# Reworking a nanobody against a Roadblock/LC7 domain protein

The target is a Roadblock/LC7 domain-containing protein from Actinomycetota: MDRAEQALTELTEISSQVAAAVLFDKSGKVVASTLPAERAERLASSARALLEAAQEVRAGELTQLEGVSGEGSVFVVRDGDRVIAAVTGHEPTAGLVFYDLKSCLRRAAEEPKAKRRTAAKPMSKRAKSSGSS

The starting nanobody is: QVQLVESGGGSVQAGGSLRLSCAASGVTEPIYSMGWFRQAPGKQREFVAAIKSSDGSTYYADSVKGRFTITRDNAKNTMYLQMDSLKPEDTAVYYCNAEFERSPDYAKVYWGQGTQVTVSS

The site comprises a target helix running from about Ser45 to Val57, a loop carrying Arg58, Leu62 and Thr63, and a strand from Gln64 to Val68, with Ala94 and Phe98 nearby. Nanobody residues Asp105 to Trp111, mostly in CDR3, pair with that strand through backbone hydrogen bonds, while framework residues Phe37 and Phe47 lie against the helix. Numbering is sequential along each chain and follows no antibody scheme.

Structures and outcomes alike are computed, not measured in an assay. Each mutant is compared with the parent sequence, meaning the best design up to that point.

## 1. Y110M

Y110M decreases predicted affinity. Methionine still touches target Val68, as the tyrosine does, but binder Lys108 loses its salt bridge to target Glu66, and binder Ser33 leaves target Val57. A flexible chain may support this stretch less well than a ring.

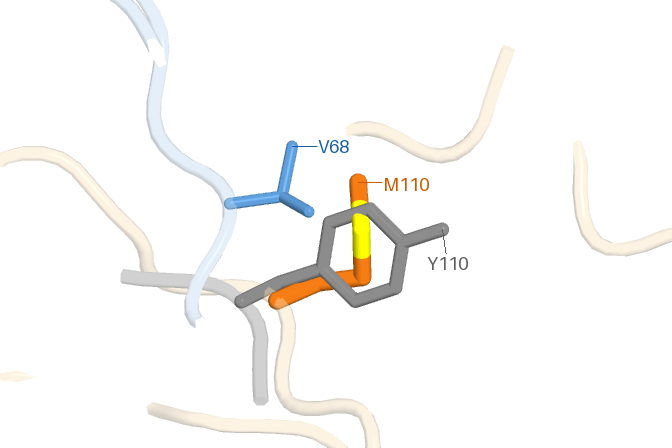
Y110M beside target Val68, with the old side chain gray, the new one orange and the target blue. In every panel, a dashed line is a polar contact in that particular model; the text counts only contacts that most of the models share.

## 2. S33P+D105N

S33P+D105N is expected to be a much weaker binder. The contacts hardly explain it: Pro33 still meets target Val57, and Asn105 keeps the backbone pairing with target Thr63 and Gln64. Proline may strain CDR1, but this mutant cannot separate the two replacements.

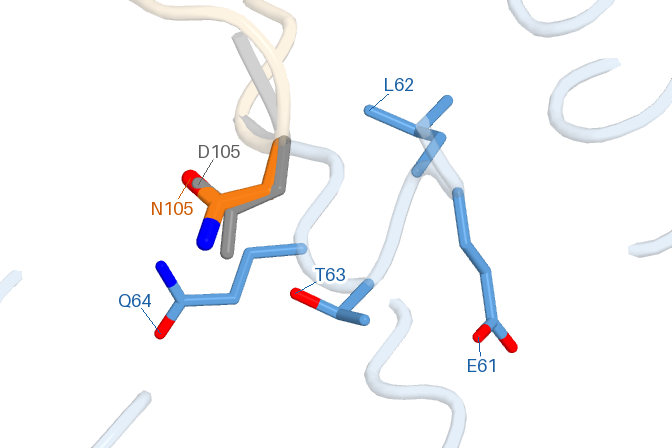
D105N with target Glu61, Leu62, Thr63 and Gln64.

## 3. A50V+D105P

With A50V+D105P, predicted affinity decreases. Val50 rests against target Val57, which alanine only grazes. Pro105 preserves the backbone pairing but exchanges a hydrogen bond to target Thr63 for packing, and binder Lys108 loses its salt bridge. Either replacement could be responsible.

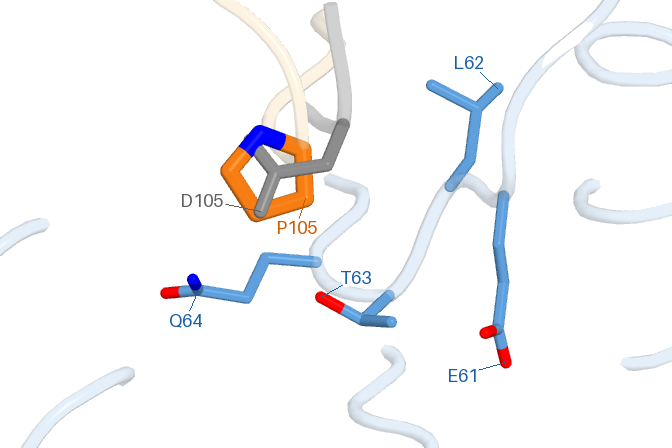
D105P alongside the target segment from Glu61 to Gln64.

## 4. Y110F

Y110F leaves predicted affinity about the same and is not kept. Phenylalanine maintains the contact with target Val68, although binder Ser33 slips off target Val57. Taken with the methionine result, this suggests that the ring matters more than the hydroxyl.

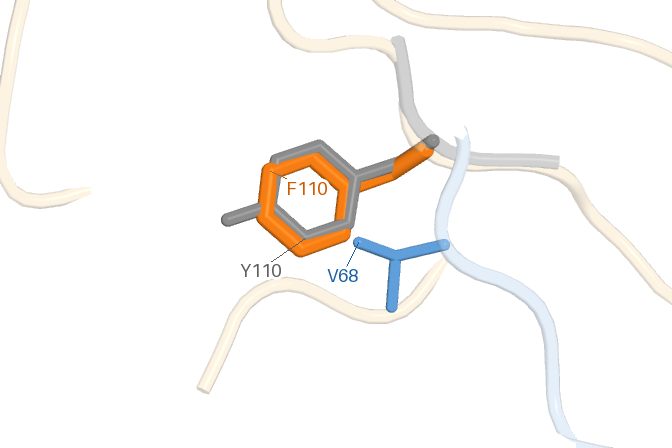
Y110F next to target Val68.

## 5. A107M

A107M is expected to bind about as well as the parent sequence, which stays. Methionine retains the backbone bonds and the contact with target Leu62, and also reaches target Arg58. That gain may be offset, since binder Glu99 loses its salt bridge to the same arginine and binder Ser33 leaves target Val57.

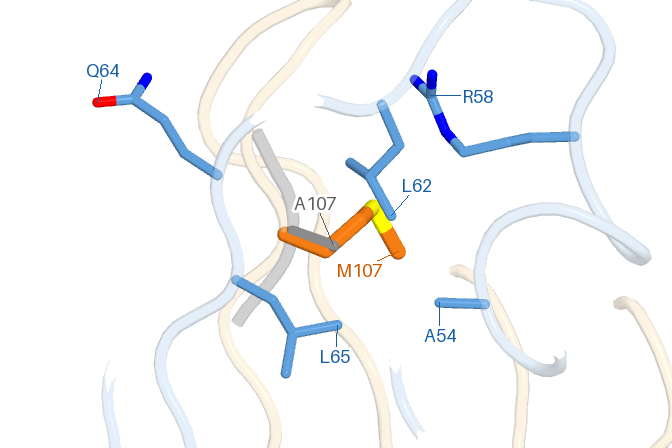
A107M among target Ala54, Arg58, Leu62, Gln64 and Leu65.

## 6. V109K

Predicted affinity decreases sharply with V109K. The valine sits against target Leu65 and forms backbone bonds with target Glu66 and Val68. The mutant cannot be placed reliably, so its contacts are unknown. The likely difficulty is burying a long, charged side chain in a nonpolar spot.

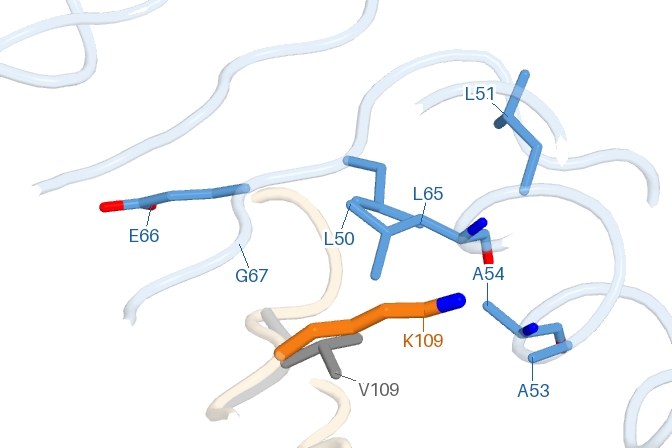
V109K laid onto the parent's pose, with target residues including Leu50, Ala54 and Leu65.

## 7. K52W

K52W is expected to be a weaker binder. Lysine donates a hydrogen bond to the backbone of target Val57, whereas tryptophan finds no consistent partner. Binder Tyr32, Ser33 and Tyr59 also lose touch with that valine, suggesting that the bulky ring disturbs the surrounding fit.

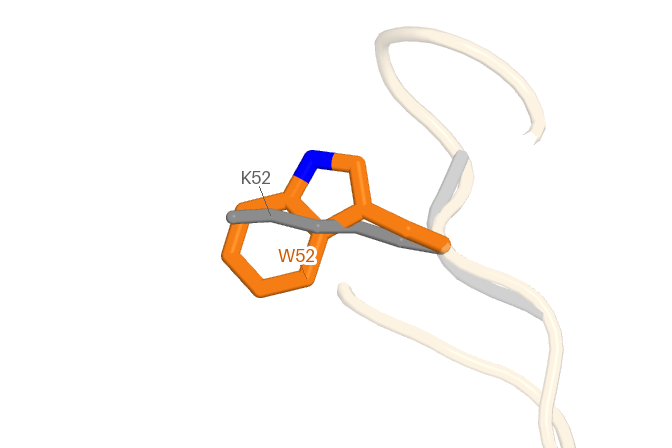
K52W with the old binder laid onto the new pose and no target residue near enough to draw.

## 8. Y32D+S33A

Predicted affinity is essentially unchanged by Y32D+S33A, so the pair is set aside. Asp32 gives up the tyrosine's packing against target Val57 and Arg58, while Ala33 stays on the valine. New contacts may compensate: binder Lys52 leans on target Val57, and binder Glu101 on target Arg58.

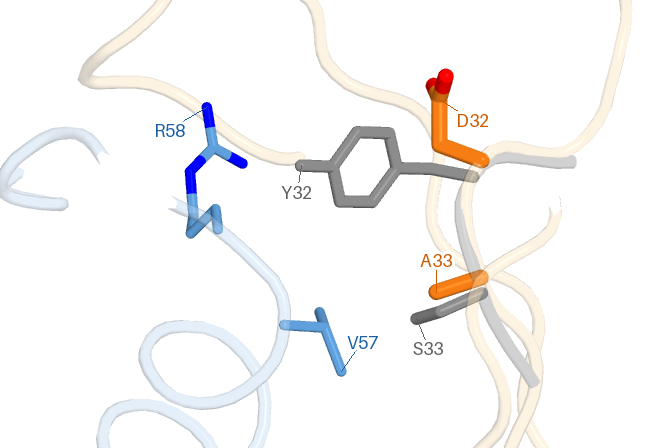
Y32D+S33A with target Val57 and Arg58.

## 9. S33I

S33I decreases predicted affinity. Isoleucine touches target Val57 as serine does, but binder Tyr32, Glu99 and Val109 lose their contacts with target Val57, Ala54 and Leu65, respectively. There is probably little room here for a large branched side chain.

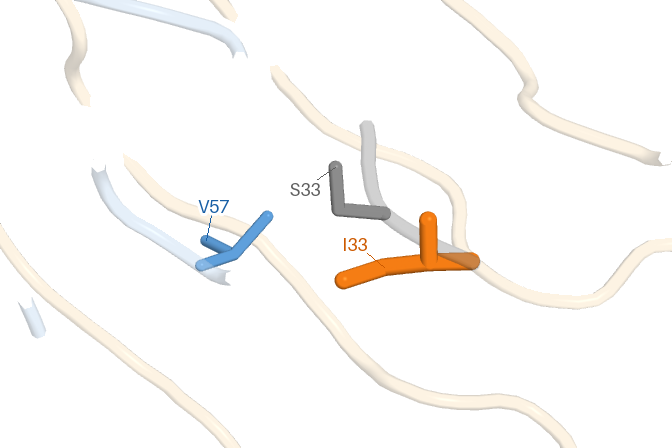
S33I beside target Val57.

## 10. Y32R

The Y32R mutant is expected to bind more weakly. Arginine hydrogen-bonds to the backbone of target Val57 in place of packing against that residue, and it brings a positive charge close to target Arg58. Repulsion may contribute, as may the packing lost at binder Ser33, Glu99 and Val109.

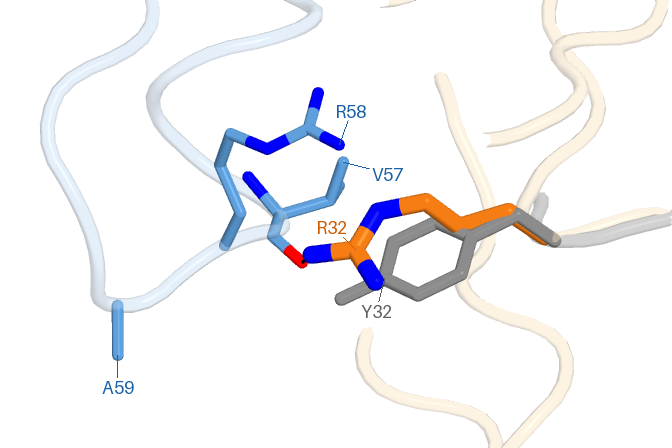
Y32R near target Val57, Arg58 and Ala59.

## 11. A107L

A107L increases predicted affinity, and this mutant becomes the parent sequence. Leucine keeps the backbone bonds to target Gln64 and Glu66 and lies against both Leu62 and Arg58 of the target. Binder Glu99 loses its salt bridge and its contact with target Ala54, and binder Ser33 leaves target Val57.

Methionine reaches the same partners without benefit, so the contacts alone do not explain the gain. Leucine's more compact, less flexible shape may suit the space better.

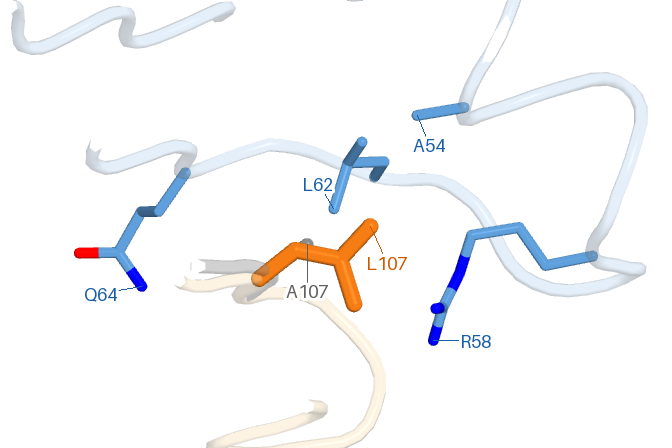
A107L among target Ala54, Arg58, Leu62 and Gln64.

## 12. K108E

With K108E, predicted affinity decreases. The lysine's salt bridge with target Glu66 gives way to two neighbouring carboxylates, and binder Tyr106 loses its hydrogen bond to that same target residue. Charge repulsion is the natural reading.

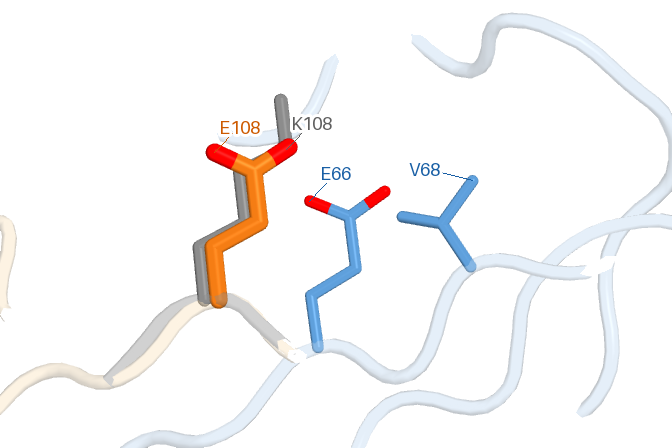
K108E with target Glu66 and Val68.

## 13. Y32R+E99M

Y32R+E99M is expected to be a stronger binder, and both replacements join A107L in the parent sequence. Where Glu99 only brushes target Ala54, Met99 settles against target Ala53 and Val57. Arg32 still sits close to the like charge of target Arg58. Binder Ser33, Phe47 and Leu107 gain contacts along the helix, though some framework packing and a backbone bond to target Thr63 disappear.

Since Y32R alone is unfavorable, the nonpolar methionine plausibly drives the gain. However, that earlier mutant lacks Leu107, and E99M is never tried alone.

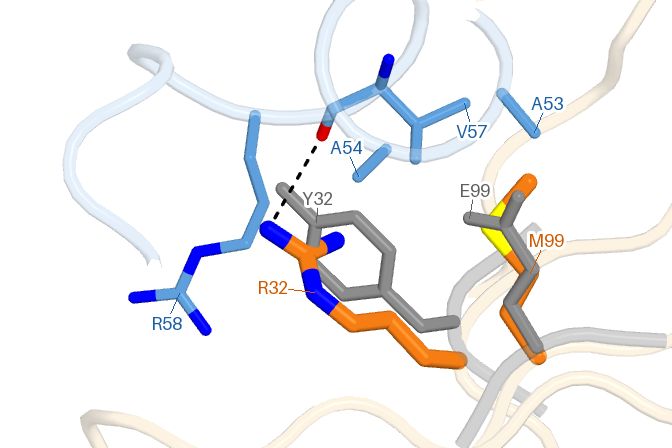
Y32R+E99M with target Ala53, Ala54, Val57 and Arg58.

## 14. P104L

P104L lowers predicted affinity. Both residues hydrogen-bond to target Arg58 through their backbone, so the contacts offer no explanation. Proline may help hold the CDR3 loop in shape.

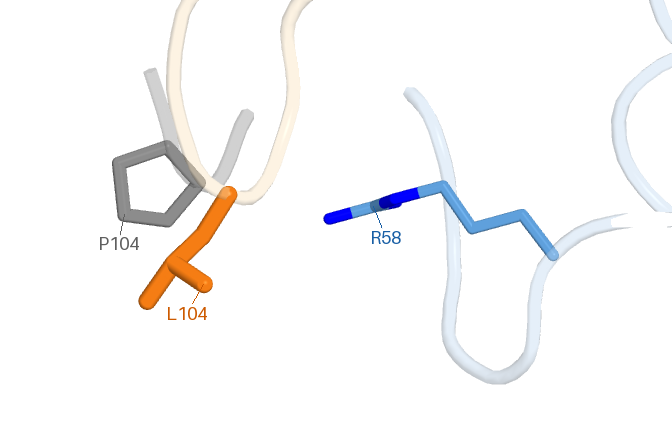
P104L beside target Arg58.

## 15. Y106W

Y106W is expected to be a weaker binder. Tryptophan retains the tyrosine's interactions with target Gln64, Glu66 and Phe98 and extends to target Ala94. Binder Met99 also reaches target Ala54, and binder Lys108 gains a salt bridge to target Glu66. These additions leave the decline unexplained, a reminder that more contact need not mean a better fit.

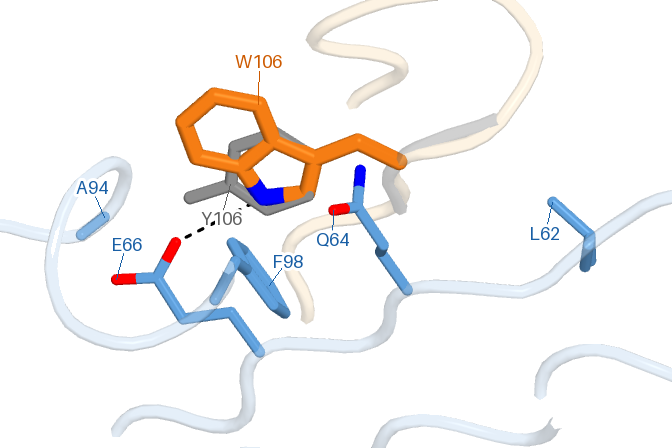
Y106W among target Leu62, Gln64, Glu66, Ala94 and Phe98.

## 16. E101M

Predicted affinity increases with E101M, which is carried forward. The position trades a salt bridge with target Arg58 for packing against target Leu62, and binder Asp105 adds a hydrogen bond from its backbone to target Gln64. Covering a nonpolar side chain may be worth more here than an ion pair that competes with water.

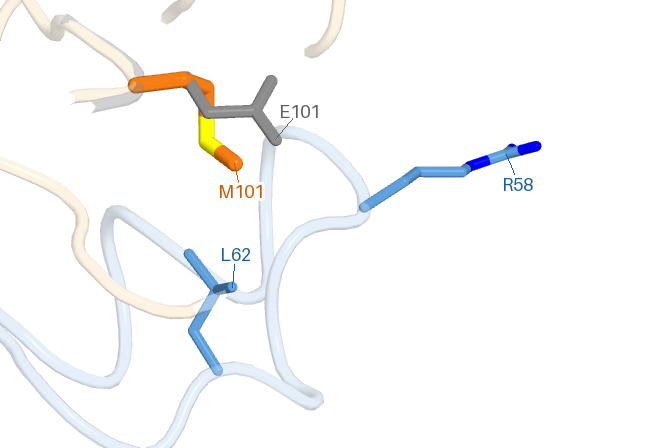
E101M with target Arg58 and Leu62.

## 17. L107T

L107T decreases predicted affinity. Threonine preserves the backbone pairing but loses leucine's contacts with target Ala54 and Leu62, and binder Met101 also comes away from that target leucine. A polar, beta-branched residue may be a poor match for these nonpolar surroundings.

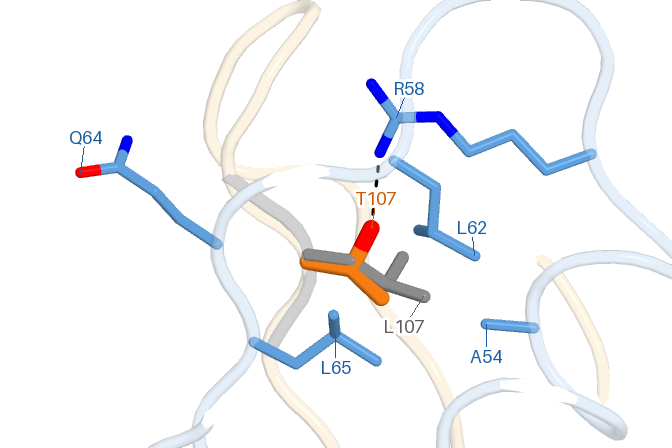
L107T among target Ala54, Arg58, Leu62, Gln64 and Leu65.

## 18. D105N+L107A

D105N+L107A makes little difference to predicted affinity, and the parent sequence stands. Asn105 forms backbone bonds with both Thr63 and Gln64 of the target. Ala107 loses the same packing as threonine, and binder Met101 again leaves target Leu62.

Asparagine may compensate, or leucine may matter less in this background. Either way, its tolerance here points toward Pro33 as the likelier problem in S33P+D105N.

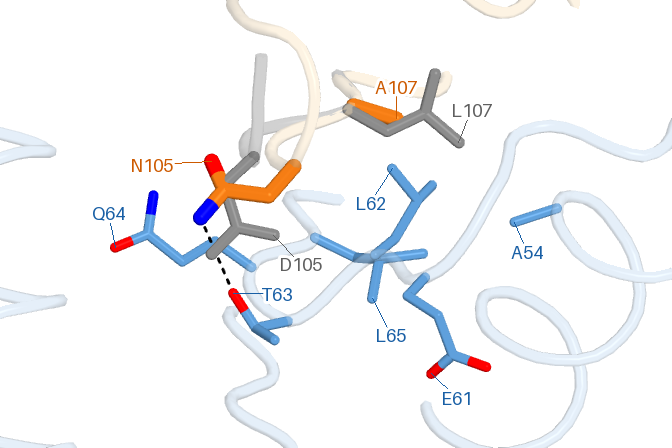
D105N+L107A with target Ala54 and the segment from Glu61 to Leu65.

## The resulting design

The best design is Y32R+E99M+E101M+A107L, which has a confidently modelled interface and is expected to be a far stronger binder than the starting nanobody.

Its sequence is: QVQLVESGGGSVQAGGSLRLSCAASGVTEPIRSMGWFRQAPGKQREFVAAIKSSDGSTYYADSVKGRFTITRDNAKNTMYLQMDSLKPEDTAVYYCNAMFMRSPDYLKVYWGQGTQVTVSS

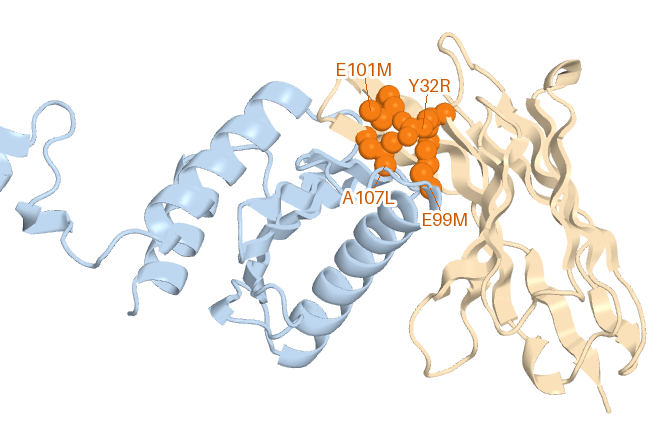
The whole final complex, with the target pale blue, the binder pale orange and the side chains that differ from the start as orange spheres.

## What this target wants

The predictions favor a binder that pairs with the target's Gln64 to Val68 strand through the backbone of positions 105, 107, 109 and 111. Along that stretch they favor tyrosine at 106, lysine at 108 beside target Glu66, valine at 109 and an aromatic ring at 110.

They also favor nonpolar cover for target Ala53, Ala54, Val57 and Leu62, supplied by methionines at binder positions 99 and 101 and leucine at 107, even at the cost of salt bridges to target Arg58. A small residue at binder position 33, along with Lys52 and Pro104, appears worth keeping, while the value of Arg32 remains unproven.

The changes they disfavor are lysine at 109, an acid at 108, threonine at 107, extra bulk at 33, 52 or 106, and probably proline at 33.